Target, a putative epoxide hydrolase from Sphingobium: MTPERLVVATELLDIALDAWGDPSGPPVLLLHGFPFDPRSFDAAAALLAQAGMRVLVPWLRGFGPTRFRDAETMRSGQQTAIADDARALLDAMGIDRALVAGFDWGGRAACIMGALWPERVRGVLVVGGYLVQDLSDPTRPVPAATEHMIWHQYFLSSERGRRALAEAPRDICLHLRRQWSPGLVDEALFDRTAPAFDNPDFAAVSWHSYAHRIGAAPGDPRYAALDAALLPPPPVPVPAIVLTRGGGMMGGMRAAGQFPALVREWPVEDTGHDPAAEKPQAFAEALLALARAAP

Starting minibinder, 86 residues: LRFERFEKNEEYDIFKVRLPDGRLNSVLQIRLRGDILYVDYYYFPLRGYDLDEVEREIVRRMAEEFGVPEERVRLKDKYGRKRRRR

Structure prediction before any mutation:
């Protein structure tokens, strides 16, 4: 099965996306993270389309063929910008209500969409748990082990990191993929993804995503009200499935509190940061179960 | 309705608007430019209230808060689709 490539204009972006399945099927929006692209979802999207779903897989802002429409629009990577792009995509496509699934940046956007626009979101499937960032005090230190685990946020928000993203994105991106999914990186898949990092806005959006996250850069004022709506981080009231790598009880506890309509914590063994690519059958099965639980 | 100032800086003010039961109804991003008050209104689609009445109350309360006549308030629904529930 081969997707149709579409470009959909919103107010801010020309969003490139792969569309799978019958256009009249129930819509599913799949949102990738950093440093990934729609290739993470190819196998899962094919399975979902064969099951009758209409699967939409956009390149996020700063990735692949997706383009800002105006040179003056701030190249923001903040969490509310990414979520608002997805909302605007649904509007531009005339989609009133969709399932939304994602990981990393995309999982965060899925949580935000479910929390802020529950009438637009039939249900969410997210990897790892509740991902909305609490930015009430973004310069507040966290435990040292966590600081080490998120070292890329400090590097990528620096001028050296911005240049690494601009001048040699494959090197830093592959290193991070290997660090986050040790022993699980499919290098042939990475080679298909890496051209997405050639987007003229990749470095600027990625830099801002991390700089904003750690309090080193202000957000785009366009999103100030949405940012405020996430403080404190709100529950996601729509049906939800959380994919876990097993054993994540702290994540599960948070998921139960922030997902009052949690359908299931769904363990997927032997996965890293990109379960849709690593275990596409399990990812599709969980999403189909969400569809059945969220009429 | 309960209005609470969330943020004030040189570029804008942010207010949160809550229903009497505490649910967040909207967030307002506000700029005063001369004698015109620009209010970007981010509406969250909640049941059990009259959207027209909420918008009138927003205009009234923000005009009072910022010392402008109500006719000088420019309310813009950032997410127009939500208003279809009228």
């Amino acid at each position: 099965m081969t997707p149709e490539r579409l470009v959909v204009a919103t107010e801010l972006l020309d969003i490139a996306l792969d569309a799978w399945g019958d256009p009249s099927g129930p819509p599913v929006l799949l949102l990738h993270g950093f440093p990934f692209d729609p290739r993470s979802f190819d196998a899962a999207a094919a399975l979902l389309a064969q099951a009758g779903m209409r699967v939409l897989v956009p390149w996020l802002r700063g990735f692949g063929p997706t383009r800002f429409r105006d040179a003056e629009t701030m190249r923001s990577g903040q969490q509310t910008a990414i979520a608002d792009d997805a909302r605007a995509l649904l509007d531009a496509m005339g989609i009133d209500r969709a399932l939304v699934a994602g990981f990393d940046w995309g999982g965060r956007a899925a949580c935000i969409m479910g929390a802020l626009w529950p009438e637009r979101v039939r249900g969410v499937l997210v990897v790892g748990g509740y991902l909305v960032q609490d930015l009430s005090d973004p310069t507040r230190p966290v435990p040292a082990a966590t600081e080490h685990m998120i070292w890329h946020q400090y590097f990528l928000s620096s001028e050296r990191g911005r240049r690494a993203l601009a001048e040699a994105p494959r090197d830093i991106c592959l290193h991070l993929r290997r660090q986050w999914s040790p022993g699980l990186v499919d290098e042939a898949l990475f080679d298909r993804t890496a051209p997405a990092f050639d987007n003229p806005d990749f470095a600027a959006v990625s830099w801002h995503s991390y700089a904003h996250r750690i309090g080193a850069a202000p957000g785009d004022p366009r999103y100030a009200a949405l940012d405020a709506a996430l403080l404190p981080p709100p529950p996601v009231p729509v049906p939800a499935i959380v994919l876990t790598r097993g054993g994540g009880m702290m994540g599960g506890m948070r998921a139960a509190g922030q997902f009052p309509a949690l359908v299931r914590e769904w363990p997927v063994e032997d996965t890293g940061h990109d379960p849709a690519a690593e275990k596409p059958q399990a990812f599709a099965e969980a999403l189909l179960a969400l569809a059945r639980a969220a009429p | 309705l309960r209005f609470e100032r969330f943020e004030k800086n040189e570029e804008y003010d942010i207010f949160k608007v809550r229903l009497p039961d505490g649910r967040l109804n909207s967030v307002l991003q506000i700029r005063l430019r001369g004698d015109i008050l620009y209010v970007d209104y981010y509406y969250f689609p909640l049941r059990g209230y009259d959207l027209d009445e909420v918008e009138r109350e927003i205009v009234r309360r923000m005009a009072e808060e910022f010392g402008v006549p109500e006719e000088r308030v420019r309310l813009k629904d950032k997410y127009g689709r939500k208003r279809r529930r009228r």

The site centred on an alanine-rich target helix, whose small side chains leave a shallow nonpolar surface. Binder F6, Y12, I14, L24, V27 and Y42 covered its A224, A225, A228 and A229, while binder K16, Q29 and Y42 hydrogen bonded to the target backbone. Alongside, binder loop residues F44 and Y79 reached target L116, W117 and R87.

All structures and binding outcomes here were predicted by a model, not measured. Each variant was compared with its parent, the best design at that point.

The first variant, R to V at position 81, was level with the parent by the score and was set aside. Neither side chain held a contact with the target from this position in the binder's second helix.

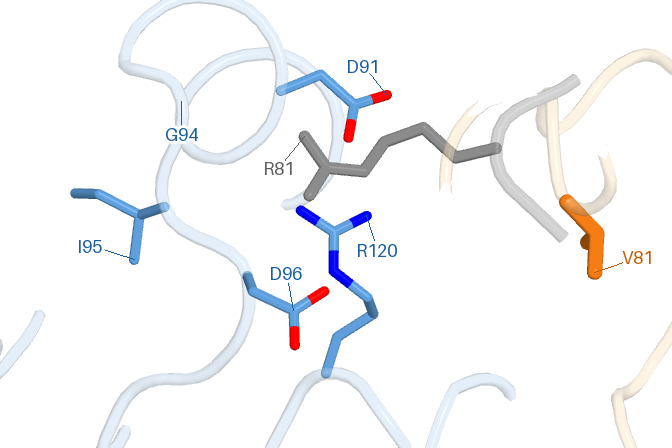
R to V at position 81, with the old side chain gray, the new one orange, and target D91, G94, I95, D96 and R120 blue. Dashes in these pictures mark polar contacts in a single prediction; a bond that most other predictions lack is treated as absent in the text.

Combining V to A at position 27, I to V at 30 and R to E at 61 gave a superior score and a new parent. On the third strand, V27 had touched target A225 and A229; alanine kept only A225. Positions 30 and 61 stayed out of contact, while the backbone of binder R47 gained a hydrogen bond to target E119. A smaller residue may have let the sheet settle against the helix, but no mutation was tested alone.

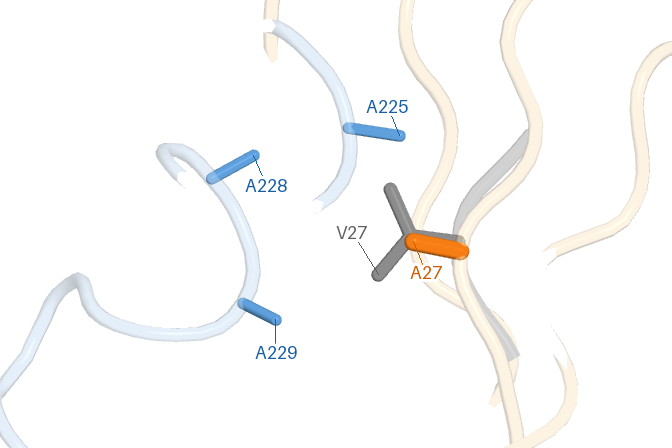
V to A at position 27, beside target A225, A228 and A229.

P to E at position 45 was superior by the score and was kept. This loop proline had grazed target P118 and E119; glutamate rested against both, despite sharing the charge of E119. Binder Y43 and the L46 backbone gained hydrogen bonds to E119, while K16 lost its packing against target A228, and Y42 its contacts with target R222 and L226. Removing proline's constraint plausibly let the loop fit better.

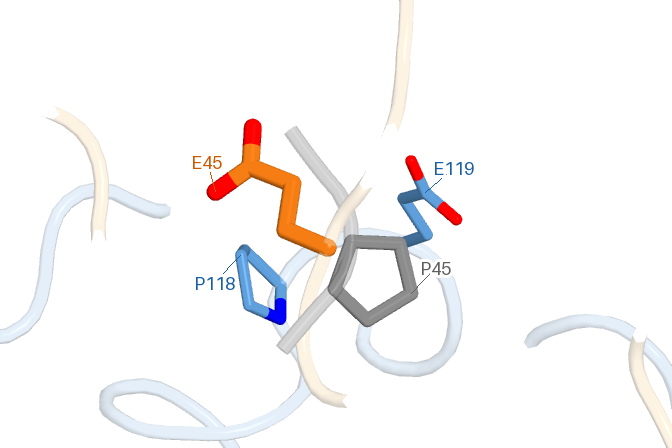
P to E at position 45, with target P118 and E119.

A variant with A to T at position 27, Y to R at 43 and E to L at 45 proved far inferior and was dropped. In the parent, A27 met target A225, Y43 hydrogen bonded to target W117 and E119, and E45 lay against target P118 and E119. The variant could not be placed reliably, so its contacts offered no explanation.

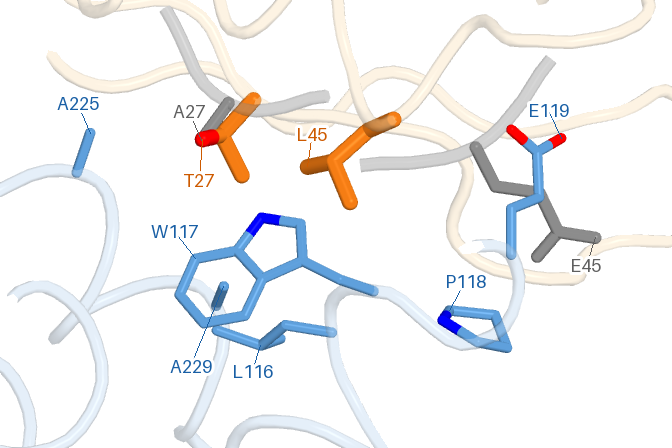
E to L at position 45 and A to T at 27, overlaid on the parent's pose, with target L116, W117, P118, E119, A225 and A229.

Y to W at position 41, Y to P at 43 and R to K at 47 together scored as superior and were carried forward. On the fourth strand, position 41 remained out of contact, and proline gave up the hydrogen bonds of Y43, only brushing target W117. K47 preserved the backbone bond to target E119. Binder K16 regained its packing against target A228, while F44 lost target W117 and E45 lost target P118. These contacts did not readily explain the gain.

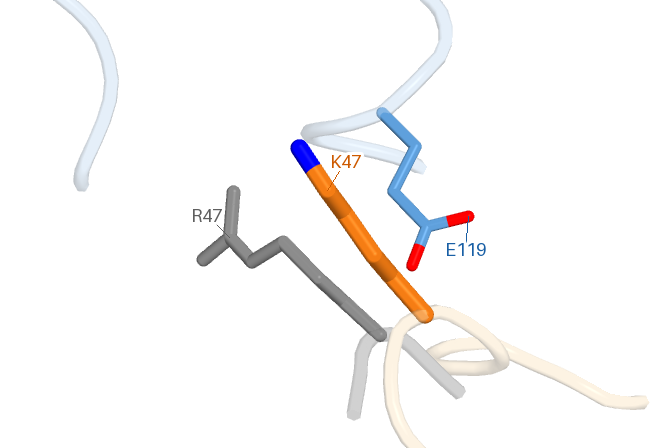
R to K at position 47, next to target E119.

The score was essentially unchanged by N to M at position 25, and the parent stood. Neither the amide nor the longer nonpolar side chain engaged the target from this third-strand position.

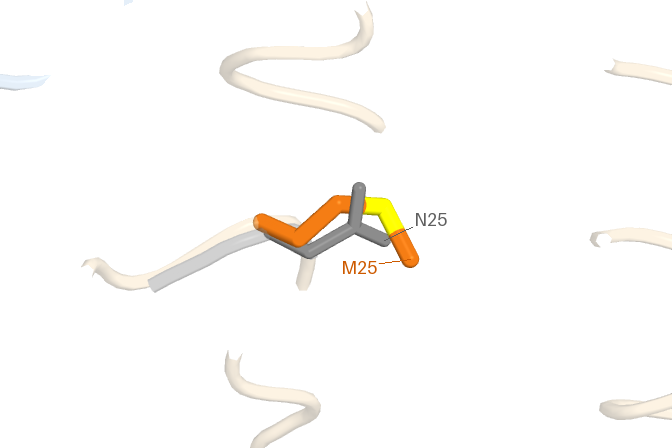
N to M at position 25, with no target residue near enough to draw.

Y to E at position 42, L to V at 46 and R to P at 81 made an inferior variant, which was discarded. E42 kept target A225 and added L226, V46 retained the backbone bond to target E119, and P81 removed a positive charge that now lay near target R120. Binder K78 also gained a salt bridge to target D84. A carboxylate on a nonpolar patch, or a proline in a helix, may have outweighed these apparent gains.

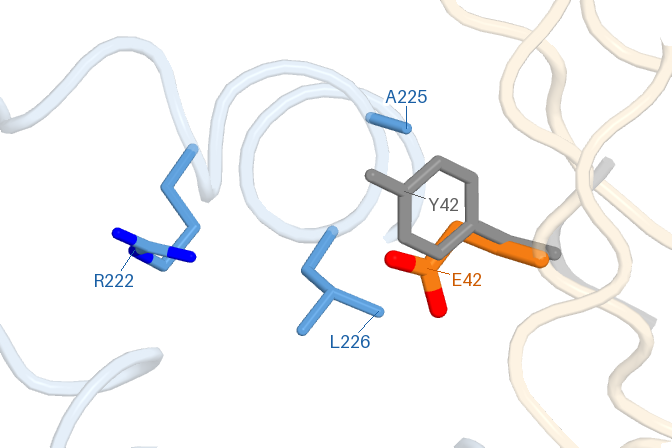
Y to E at position 42, with target R222, A225 and L226.

On its own, I to M at position 14 was far inferior by the score, so isoleucine stayed. From the second strand it had covered target A224 and A225, whereas the methionine variant had no dependable placement. A rigid, beta-branched side chain probably supported the strand and fitted this shallow surface better than a flexible one.

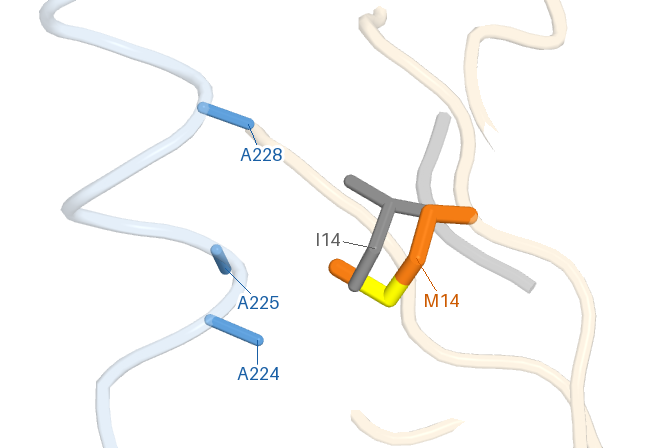
I to M at position 14, with target A224, A225 and A228.

F to Y at position 6, I to F at 14 and L to T at 46 were together far inferior and were not kept. On the first strand, Y6 held target A228 but lost L231. F14 still covered target A224 and A225, yet binder Y12 lost A224 and binder K16 lost A228. New contacts, including a hydrogen bond from T46 to target E119 and a salt bridge from K47 to target D96, did not compensate. Extra bulk at 14 or the hydroxyl at 6 may have disturbed the sheet's seating.

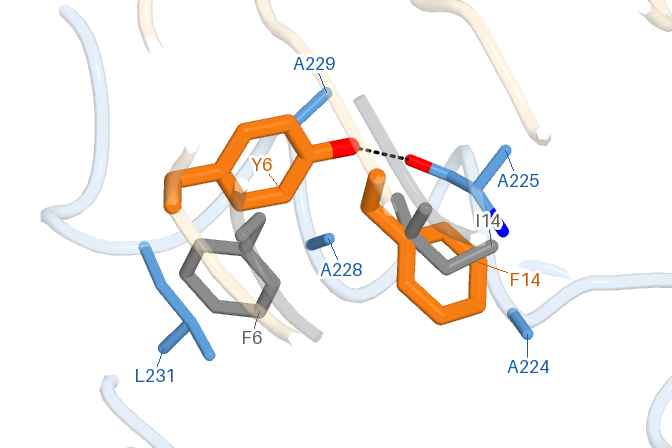
I to F at position 14 and F to Y at 6, with target A224, A225, A228, A229 and L231.

Pairing D to E at position 13 with L to K at 19 produced a superior variant, which became the parent. Neither the strand position 13 nor the loop position 19 engaged the target before or after. However, binder R23 gained a hydrogen bond to the backbone of target A115 and contact with P237, and F44 recovered target W117. The benefit was presumably indirect, perhaps through a shift in the loop carrying R23.

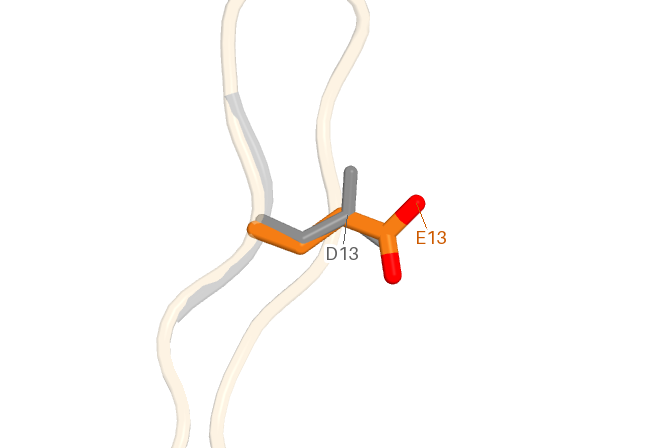
D to E at position 13, with no target residue within drawing range.

With P to Q at position 43, Y to L at 79 and R to M at 84, the score was inferior and the parent was retained. Q43 skimmed target W117 as proline had, and L79 still met target R87 and W117. M84 lost arginine's salt bridge to target D91, along with its proximity to the like-charged target R120. Losing that bridge, the aromatic ring at 79 or proline's rigidity could each have mattered.

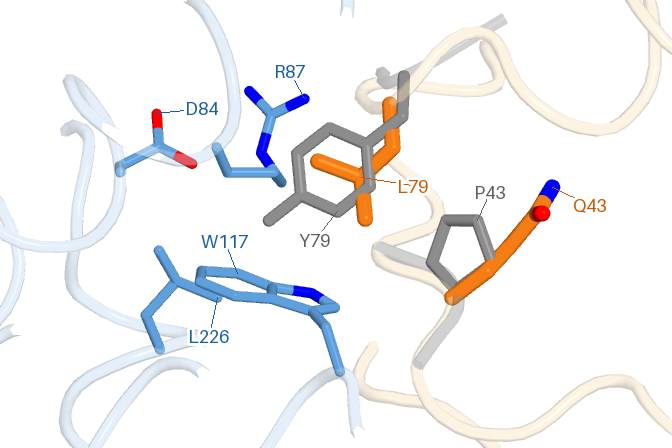
Y to L at position 79 and P to Q at 43, with target D84, R87, W117 and L226.

Q to N at position 29, K to E at 47 and R to S at 81 left the score about even and were not adopted. The shorter N29 lost the hydrogen bond to the backbone of target P221. E47 kept its backbone bond to target E119 but brought a like charge close, while S81 removed one near target R120. These effects may have been small or may have cancelled.

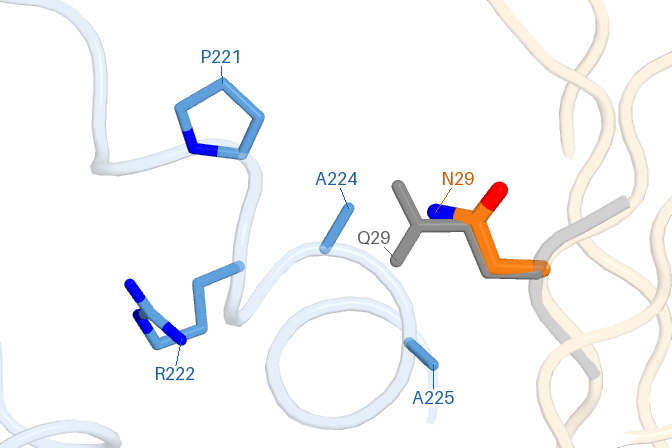
Q to N at position 29, with target P221, R222, A224 and A225.

The variant carrying F to L at position 6, Y to L at 12 and Y to Q at 42 was far inferior by the score and was rejected. The three rings had covered target A228, L231, A224 and A225. The leucines scarcely reached A228 and A224, and Q42 shifted to target L226. Binder Y79 lost target W117, although Q29 gained hydrogen bonds to the target helix's backbone. Polar contacts seemed a poor substitute for broad aromatic coverage.

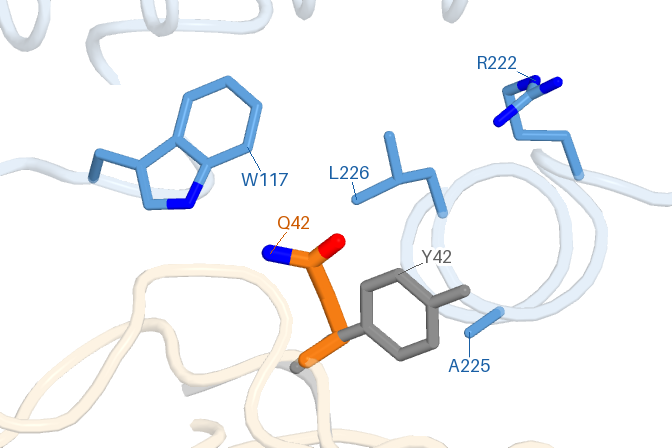
Y to Q at position 42, with target W117, R222, A225 and L226.

R to A at position 23, Q to K at 29 and Y to W at 42 yielded a far inferior score, leaving the parent in place. A23 lost target A115 and P237, and binder F44 lost target W117. K29 kept the bond to target P221, and W42 covered target L226 as well as A225. The missing arginine contacts were a plausible cause, though the charge at 29 or the bulk at 42 could not be excluded.

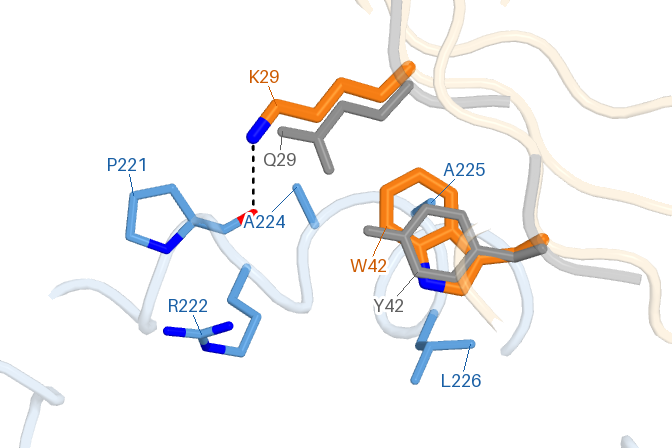
Y to W at position 42 and Q to K at 29, with target P221, R222, A224, A225 and L226.

P to Y at position 43, restoring the starting residue, was inferior by the score and was not retained. Proline had lightly touched target W117; tyrosine did not recover its earlier hydrogen bonds or make any lasting contact, and binder R23 lost its bond to target A115. This single mutation supported proline in this background, perhaps because it shaped the backbone leading into the F44 loop.

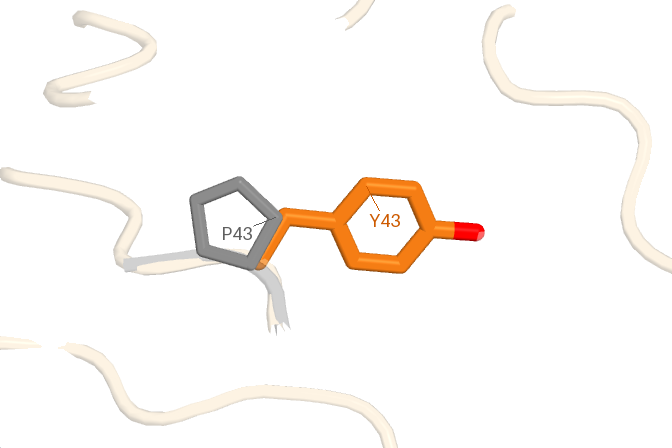
P to Y at position 43, with no target residue close enough to show.

The best design was the parent formed by D to E at position 13 and L to K at 19, and it also carried A27, V30, W41, P43, E45, K47 and E61. It was far superior to the start by the score, with a confidently predicted interface.

Final sequence: LRFERFEKNEEYEIFKVRKPDGRLNSALQVRLRGDILYVDWYPFELKGYDLDEVEREIVREMAEEFGVPEERVRLKDKYGRKRRRR

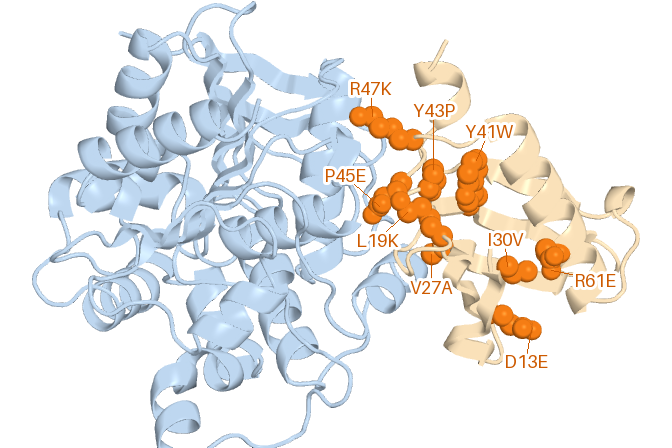
The final complex, with the target pale blue, the binder pale orange and side chains that differ from the start as orange spheres.

The predictions favored close nonpolar coverage of the target's alanine-rich helix: isoleucine at binder position 14, aromatic rings at 6, 12 and 42, and a small residue at 27. Of these, only position 14 was tested alone. In the best design, binder L24, F44 and Y79 extended that coverage across target A229, L116, W117 and R87.

Around this core, the favored design used long polar side chains, K16, R23 and Q29, to reach the target backbone, though the Q29 bond appeared dispensable, and R84 paired with target D91. Proline was preferred to tyrosine at binder position 43, and glutamate to proline at 45, while positions 46 and 47 held target E119 through their backbones with several different side chains.

The predictions disfavored methionine at 14 and, within combined mutations, a bulkier residue there, replacement of the interface aromatics and truncation of R23. Extra salt bridges at the rim did not rescue variants that also altered the residues covering the helix.